# Designing a nanobody against a PepSY-like protein

The target is a PepSY-like beta-lactamase-inhibitor protein from Prolixibacteraceae, possibly a single domain of it. The binder is a nanobody of 121 residues, numbered sequentially rather than by an antibody scheme.

Target sequence: MDAKHFFTKLFSANKSTHTPPVVLTRFNQQFEHPLNVEWQKIGDQFEALFYKNELEHIARYAPTGEMTNLKVNLPLEQLPENIEAEAKKHGELMNVIRIENGKILKFELIVRDRQMNRYFLLISHEGEVIEKEKL

Starting nanobody: EVQLVESGGGLVQAGGSLRLSCAASGRTFDILLVGWFRQAPGKERTFVARIYWDGGGTYYADSVKGRFTISRDNAKNTVYLQMNSLKPEDTAIYYCAATAFLGPNSFKIYWGQGTQVTVSS

A model of the two together, with the target as the first chain:
């Protein structure tokens, strides 16, 4: 099972030193001054886990060098209002991840309900709840 | 302010089983997930398995799938790692770790002291 949730990737990364040079080149062209860069292999793809502008990032690359996914841990106040309104129906907002997959934008959220249970939410940019999972 | 204590390590023959325990104390209601890591002599610490504290969803490293089972008993604030079909390459110090949100966007990781597991051929 892929460790799909943002913070589980930070926690469970399988470090790799065999990232293709074309991927390293594209990463360095796309991100200036990244900090604490760690690479891992996920299936046939490669993920960079790093900090930029004090925000945690995970960038995924095909072996050809194409970036196929980008996740950024955002400050809560940067969540769009329509997404925030939908999330708050499920609980108090604890964490916000912006996901960019090509032109598709989604938000991976953690919310906490009144019983202190935590839930993962995946919400489209239009505000549709795609997935909800008790954590 | 989460504390973790591992126990249950020891010496076992290849093919045998052990169950590790990770007892959590302190602000345990802040825990999001608990995981097990291991470090063999001269190697980097590597991920083994993790479980979500409330929901119980699990995830395993490929090297242990089918042999190891992570579980939890939240009434005892304890997470278990059942290790079956042990191999000499499973020999390591096993650490538990917990992640927590202390507040919005306040993610922290807490580590235990480790427990030695030795698998003899």

The site combines a helix near the target's N terminus (F7, T8, F11, S12), a strand surface (M94, N95, I110, R118) and the C-terminal L135. Initially, the nanobody's CDR3 and framework gather around target F7 and F11, while CDR1 and CDR2 reach R118 and L135.

All structures and binding changes here are computed predictions, not experimental observations. Each trial modifies the current lead, the best design so far.

## Trial 1

CDR3 takes two changes, T to L at position 99 and F to L at position 107. In the prediction, this mutant looks like an improvement.

Binder T99 lay against target F11, whereas L99 rests on F7, which position 107 continues to contact. Replacing a small polar side chain with leucine plausibly suits this aromatic patch, though neither change is tested alone. The pair becomes part of the current lead.

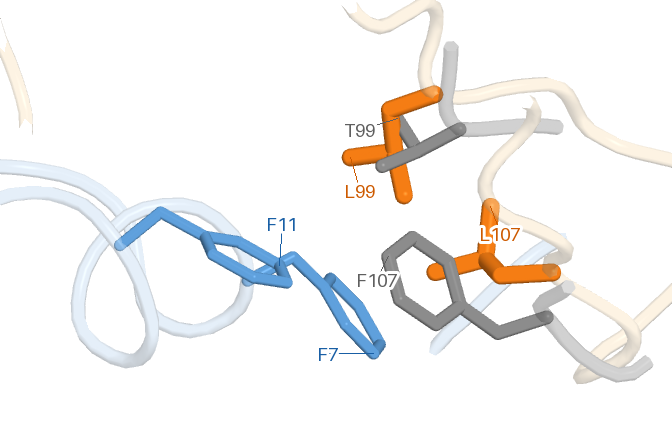
T99L and F107L beside target F7 and F11, with old side chains gray, new ones orange and target residues blue. These views use one predicted model apiece and draw its polar contacts as dashes; the text follows the consensus of the predictions, so the two can differ.

## Trial 2

The changes are Y to V at position 59, F to V at 101 and P to F at 104. This form is predicted to perform far worse than the current lead.

In CDR2, Y59 covered target M1 to A3 and hydrogen-bonded to the M1 backbone; valine only grazes M1. In CDR3, F101 spanned target M94, N95 and I110, but valine keeps just M94. F104 gives up proline's packing on M94 and merely brushes L76. Shrinking the aromatic residues probably leaves too much surface uncovered.

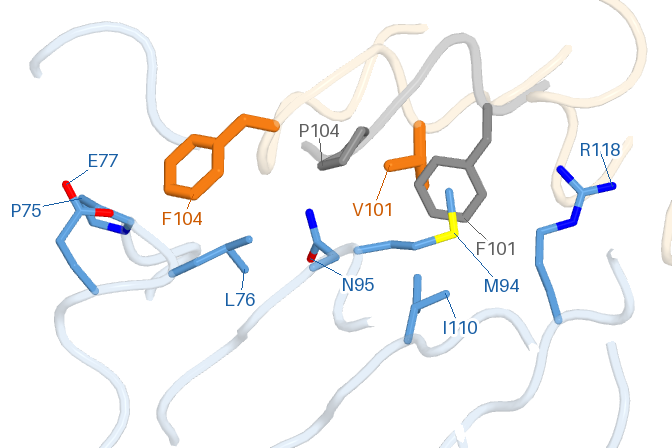
F101V and P104F near target L76, M94, N95 and I110.

## Trial 3

Here we change L to S at position 32, G to L at 103 and L to I at 107. The predicted outcome is a large loss of affinity.

The model cannot place this variant reliably. In the lead, CDR1 residue L32 packs against target R118 and L135, G103 skims M94, and L107 meets F7. Serine may supply too little nonpolar surface, but the three effects cannot be separated.

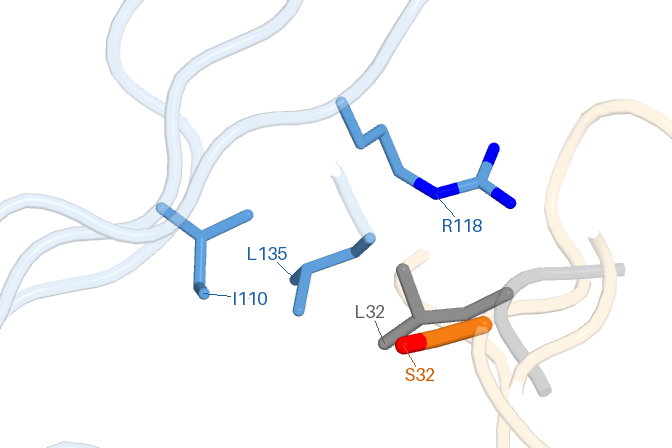
L32S with target I110, R118 and L135.

## Trial 4

With D to F at position 30 and L to G at 107, the modelled variant is seemingly a much weaker binder.

No dependable pose emerges. Binder D30 had only slight contact with target R118. Glycine removes the side chain that rested on target F7, a likely cost, although the new CDR1 phenylalanine may also matter.

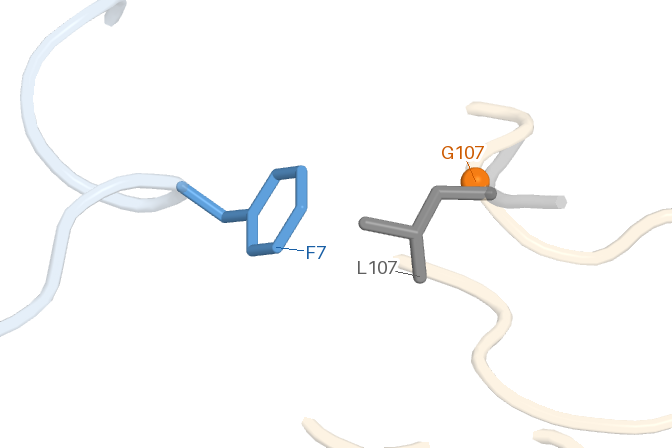
L107G beside target F7, overlaid on the lead's pose.

## Trial 5

Changing F to P at position 29, D to L at 30 and L to Q at 107 produces a large predicted loss in binding.

Binder F29 and D30 only graze target R118 in the lead, and the variant's placement is uncertain. Proline could distort CDR1, while glutamine offers a polar amide to the nonpolar ring of target F7.

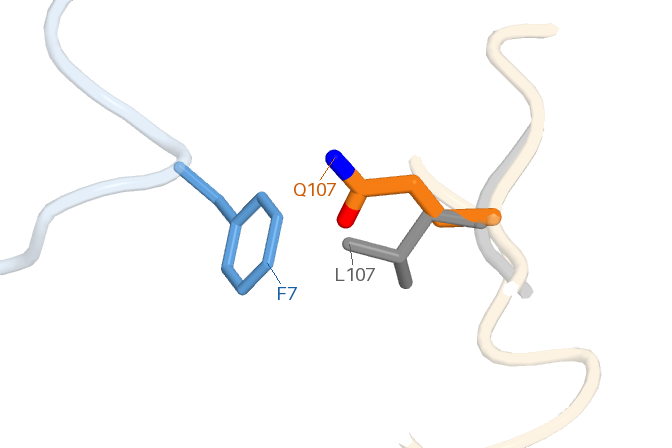
L107Q beside target F7, overlaid on the lead's pose.

## Trial 6

The changes are A to V at position 100 and L back to F at 107. Computationally, this looks like a big step backward.

There is no trustworthy pose, and the old contacts explain little. Binder A100 has no stable target contact, and F107 packed on target F7 in the starting design. Valine might disturb CDR3, or phenylalanine might fit poorly alongside L99.

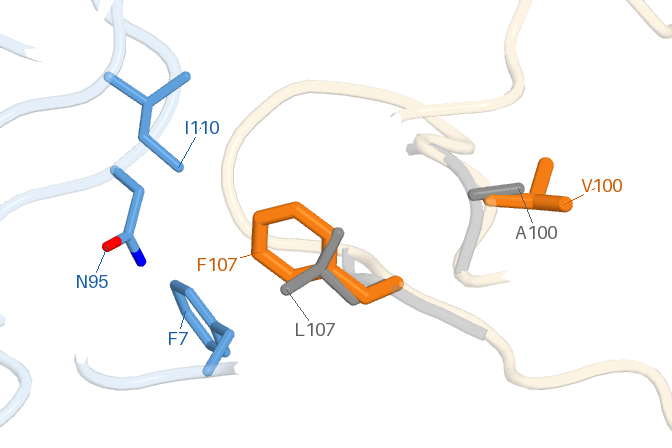
A100V and L107F near target F7, N95 and I110, overlaid on the lead's pose.

## Trial 7

With F to Y at position 101 and L to Q at 107, the nanobody is expected to perform far worse than the current lead.

The model settles on no reliable complex. Both changes add polarity to packing residues: binder F101 lies on target M94, N95 and I110, and L107 on F7. Since Q107 also appears in trial 5, we cannot single out tyrosine's hydroxyl.

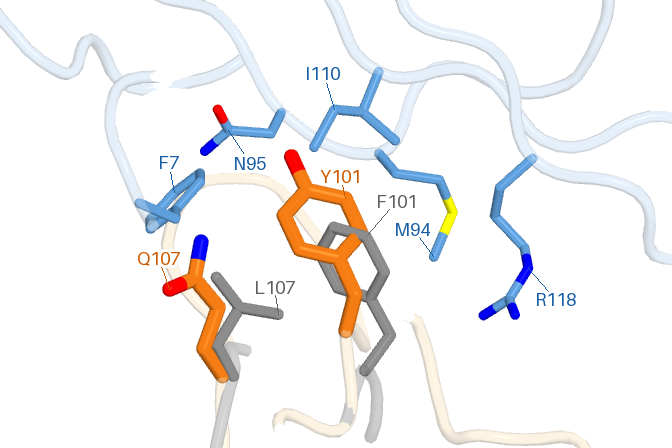
F101Y and L107Q near target F7, M94, N95 and I110, overlaid on the lead's pose.

## Trial 8

CDR3 changes from G to S at position 103 and from N to G at 105. The prediction is a gain of affinity.

Binder N105 hydrogen-bonded to target N95 and the L74 backbone, and packed on L76. Glycine gives these up but keeps the backbone hydrogen bond with M94. S103, like the glycine before it, only skims M94. Elsewhere, binder D30 gains a salt bridge to target R112. That bridge or a more relaxed loop may outweigh the losses. Both changes enter the current lead.

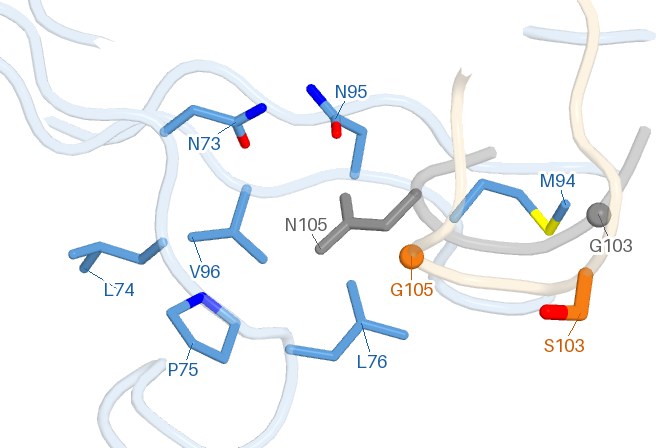
G103S and N105G near target L74, L76, M94 and N95.

## Trial 9

We change D to N at position 54, G to S at 57 and K to R at 108. Modelled with the target, this variant appears to bind more strongly.

In CDR2, D54 formed a salt bridge with target R118; neutral N54 only lightly touches M116 to R118, K134 and L135. S57 newly grazes target E133, and position 108 still has no lasting contact. The bridge from binder D30 to target R112 also disappears. These contacts do not explain the gain, but all three changes are carried forward.

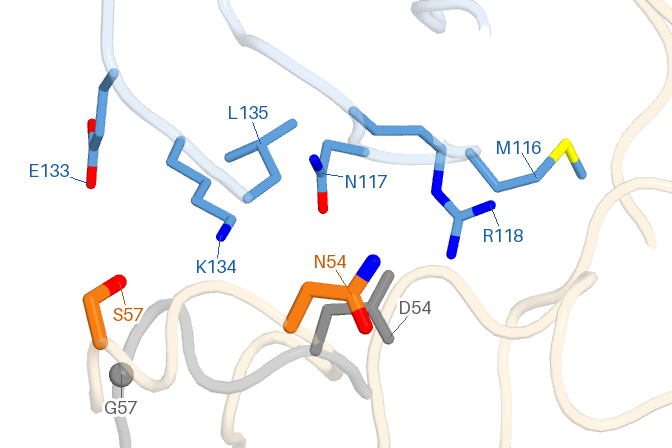
D54N and G57S near target R118, E133, K134 and L135.

## Trial 10

Introduced into the current lead, N to D at position 54, A to T at 100 and L to F at 107 cause a steep drop in predicted binding.

The nanobody docks differently. D54 regains its salt bridge with target R118, position 100 remains without steady contact, and F107 leaves target F7 for F6, with its backbone hydrogen-bonding to Q40. Restoring a favorable charge pair does not ensure a better interface.

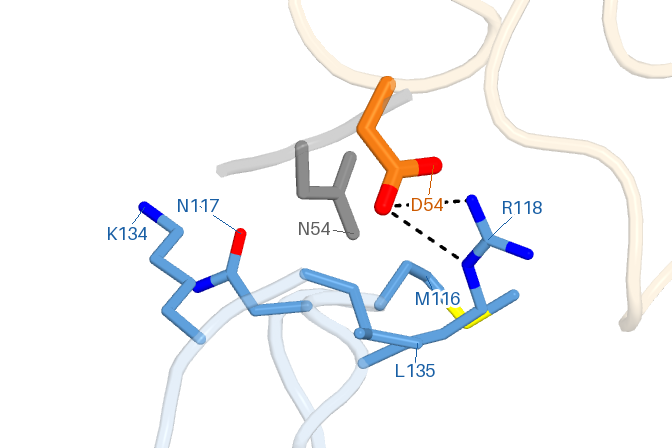
N54D with target M116, N117, R118, K134 and L135.

## Trial 11

The changes are F to S at position 29 and P to G at 104. In the model, this mutant looks like a step backward.

Binder position 29 keeps its backbone hydrogen bond to target R118. G104 trades proline's packing on target M94 for a backbone hydrogen bond with L76. Binder L32 loses target I110 and L135, and binder R50 exchanges its hydrogen bond to T8 for a salt bridge with D2. The new polar contacts apparently fail to repay the lost packing.

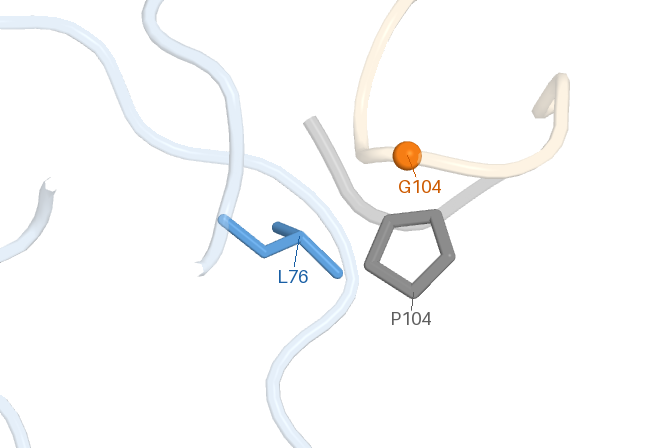
P104G beside target L76, with the lead overlaid on the variant's pose.

## Trial 12

With I to Y at position 31 and R to L at 50, predicted performance falls far below that of the current lead.

The variant has no convincing pose. Binder I31 bonded to target R118 through its backbone, which tyrosine could in principle preserve. CDR2 residue R50 packed on and hydrogen-bonded to target T8, and leucine's side chain cannot make that bond.

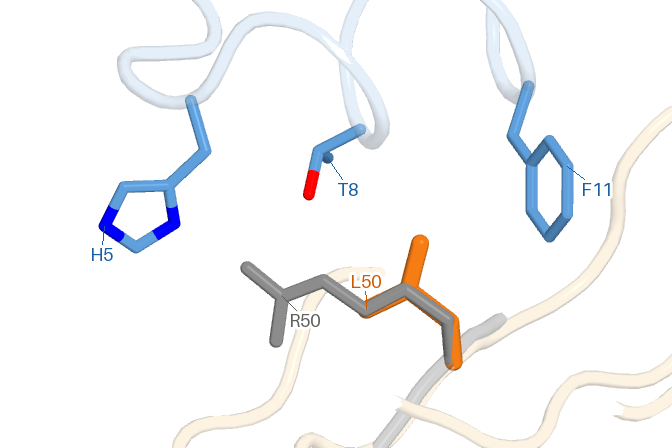
R50L near target H5, T8 and F11, overlaid on the lead's pose.

## Trial 13

The changes are D to E at position 30, N to R at 54 and I to W at 109. A large loss of affinity is predicted.

The complex cannot be modelled with confidence. Binder D30 and N54 made only light contacts, whereas I109 packed on target F11. Tryptophan may crowd that spot, and arginine at 54 may be repelled by target R118 and K134.

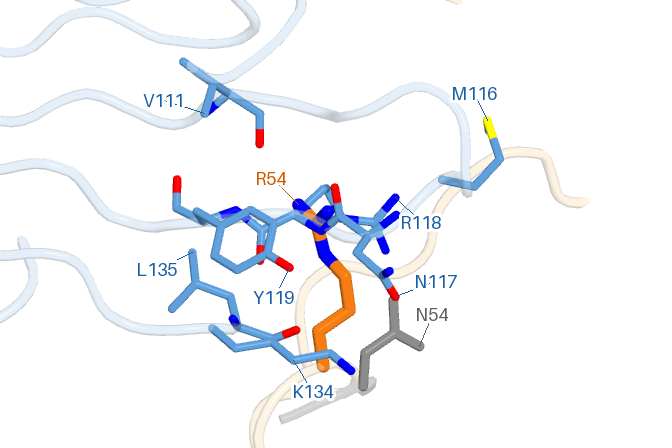
N54R near target M116, R118, K134 and L135, overlaid on the lead's pose.

## Trial 14

Changing Y to V at position 59 and L to M at 99 gives what seems, in the model, a much weaker binder.

M99 preserves the packing that L99 has on target F7 and F11. Binder Y59, by now lying across target A3, T8 and S12, becomes a valine with no persistent contact. Binder R50 also shifts from T8 to F11. Together with trial 2, this suggests that valine is too short at 59.

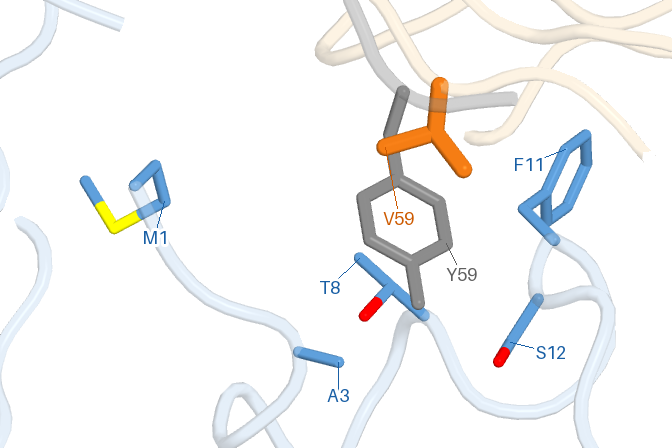
Y59V near target A3, T8, F11 and S12.

## Trial 15

Introducing L to Y at position 32 and R to L at 50 produces a large loss in computed binding.

The pose changes. Binder L32 packed on target I110 and L135, but tyrosine finds no steady partner. L50 lies against target F6, and arginine's bond to T8 is gone. Either change could drive the shift, though L50 also features in trial 12.

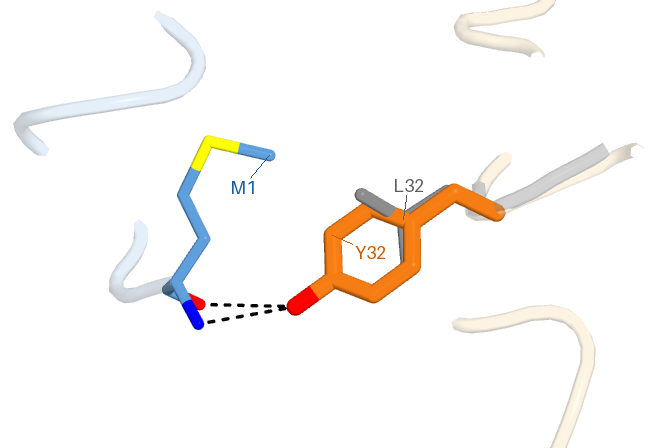
L32Y and target M1, with the lead overlaid on the variant's pose.

## The resulting design

The best design comes from trial 9 and carries the changes of trials 1, 8 and 9. It is predicted to bind far better than the start, with a confidently modelled interface.

Final nanobody: EVQLVESGGGLVQAGGSLRLSCAASGRTFDILLVGWFRQAPGKERTFVARIYWNGGSTYYADSVKGRFTISRDNAKNTVYLQMNSLKPEDTAIYYCAALAFLSPGSLRIYWGQGTQVTVSS

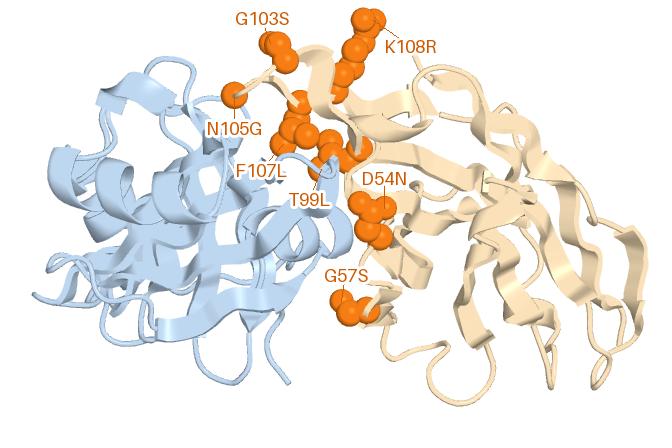
The final complex, with the target pale blue, the binder pale orange and side chains that differ from the start as orange spheres.

## What this target wants

The predictions favor nonpolar cover for the target's helix: binder L99 and L107 on F7, and L33, F37, F47, L99 and I109 around F11. Beside them, R50 hydrogen-bonds to target T8, Y52 bonds to H5, and Y59 supplies a long aromatic side chain.

Toward the strands and C terminus, they favor a moderate-sized nonpolar L32 against target I110 and L135, an aromatic F101 over M94, I110 and R118, and P104 against M94. Backbone hydrogen bonds link binder 29 and 31 to R118, G55 to L135 and G105 to M94. A salt bridge from position 54 appears dispensable.

Because changes always come in groups, the cautions are inferences. The predictions argue against shrinking binder 59 or 101, replacing L32, R50, P104 or L107, enlarging 100 or 109, and trading nonpolar packing for extra polar contacts.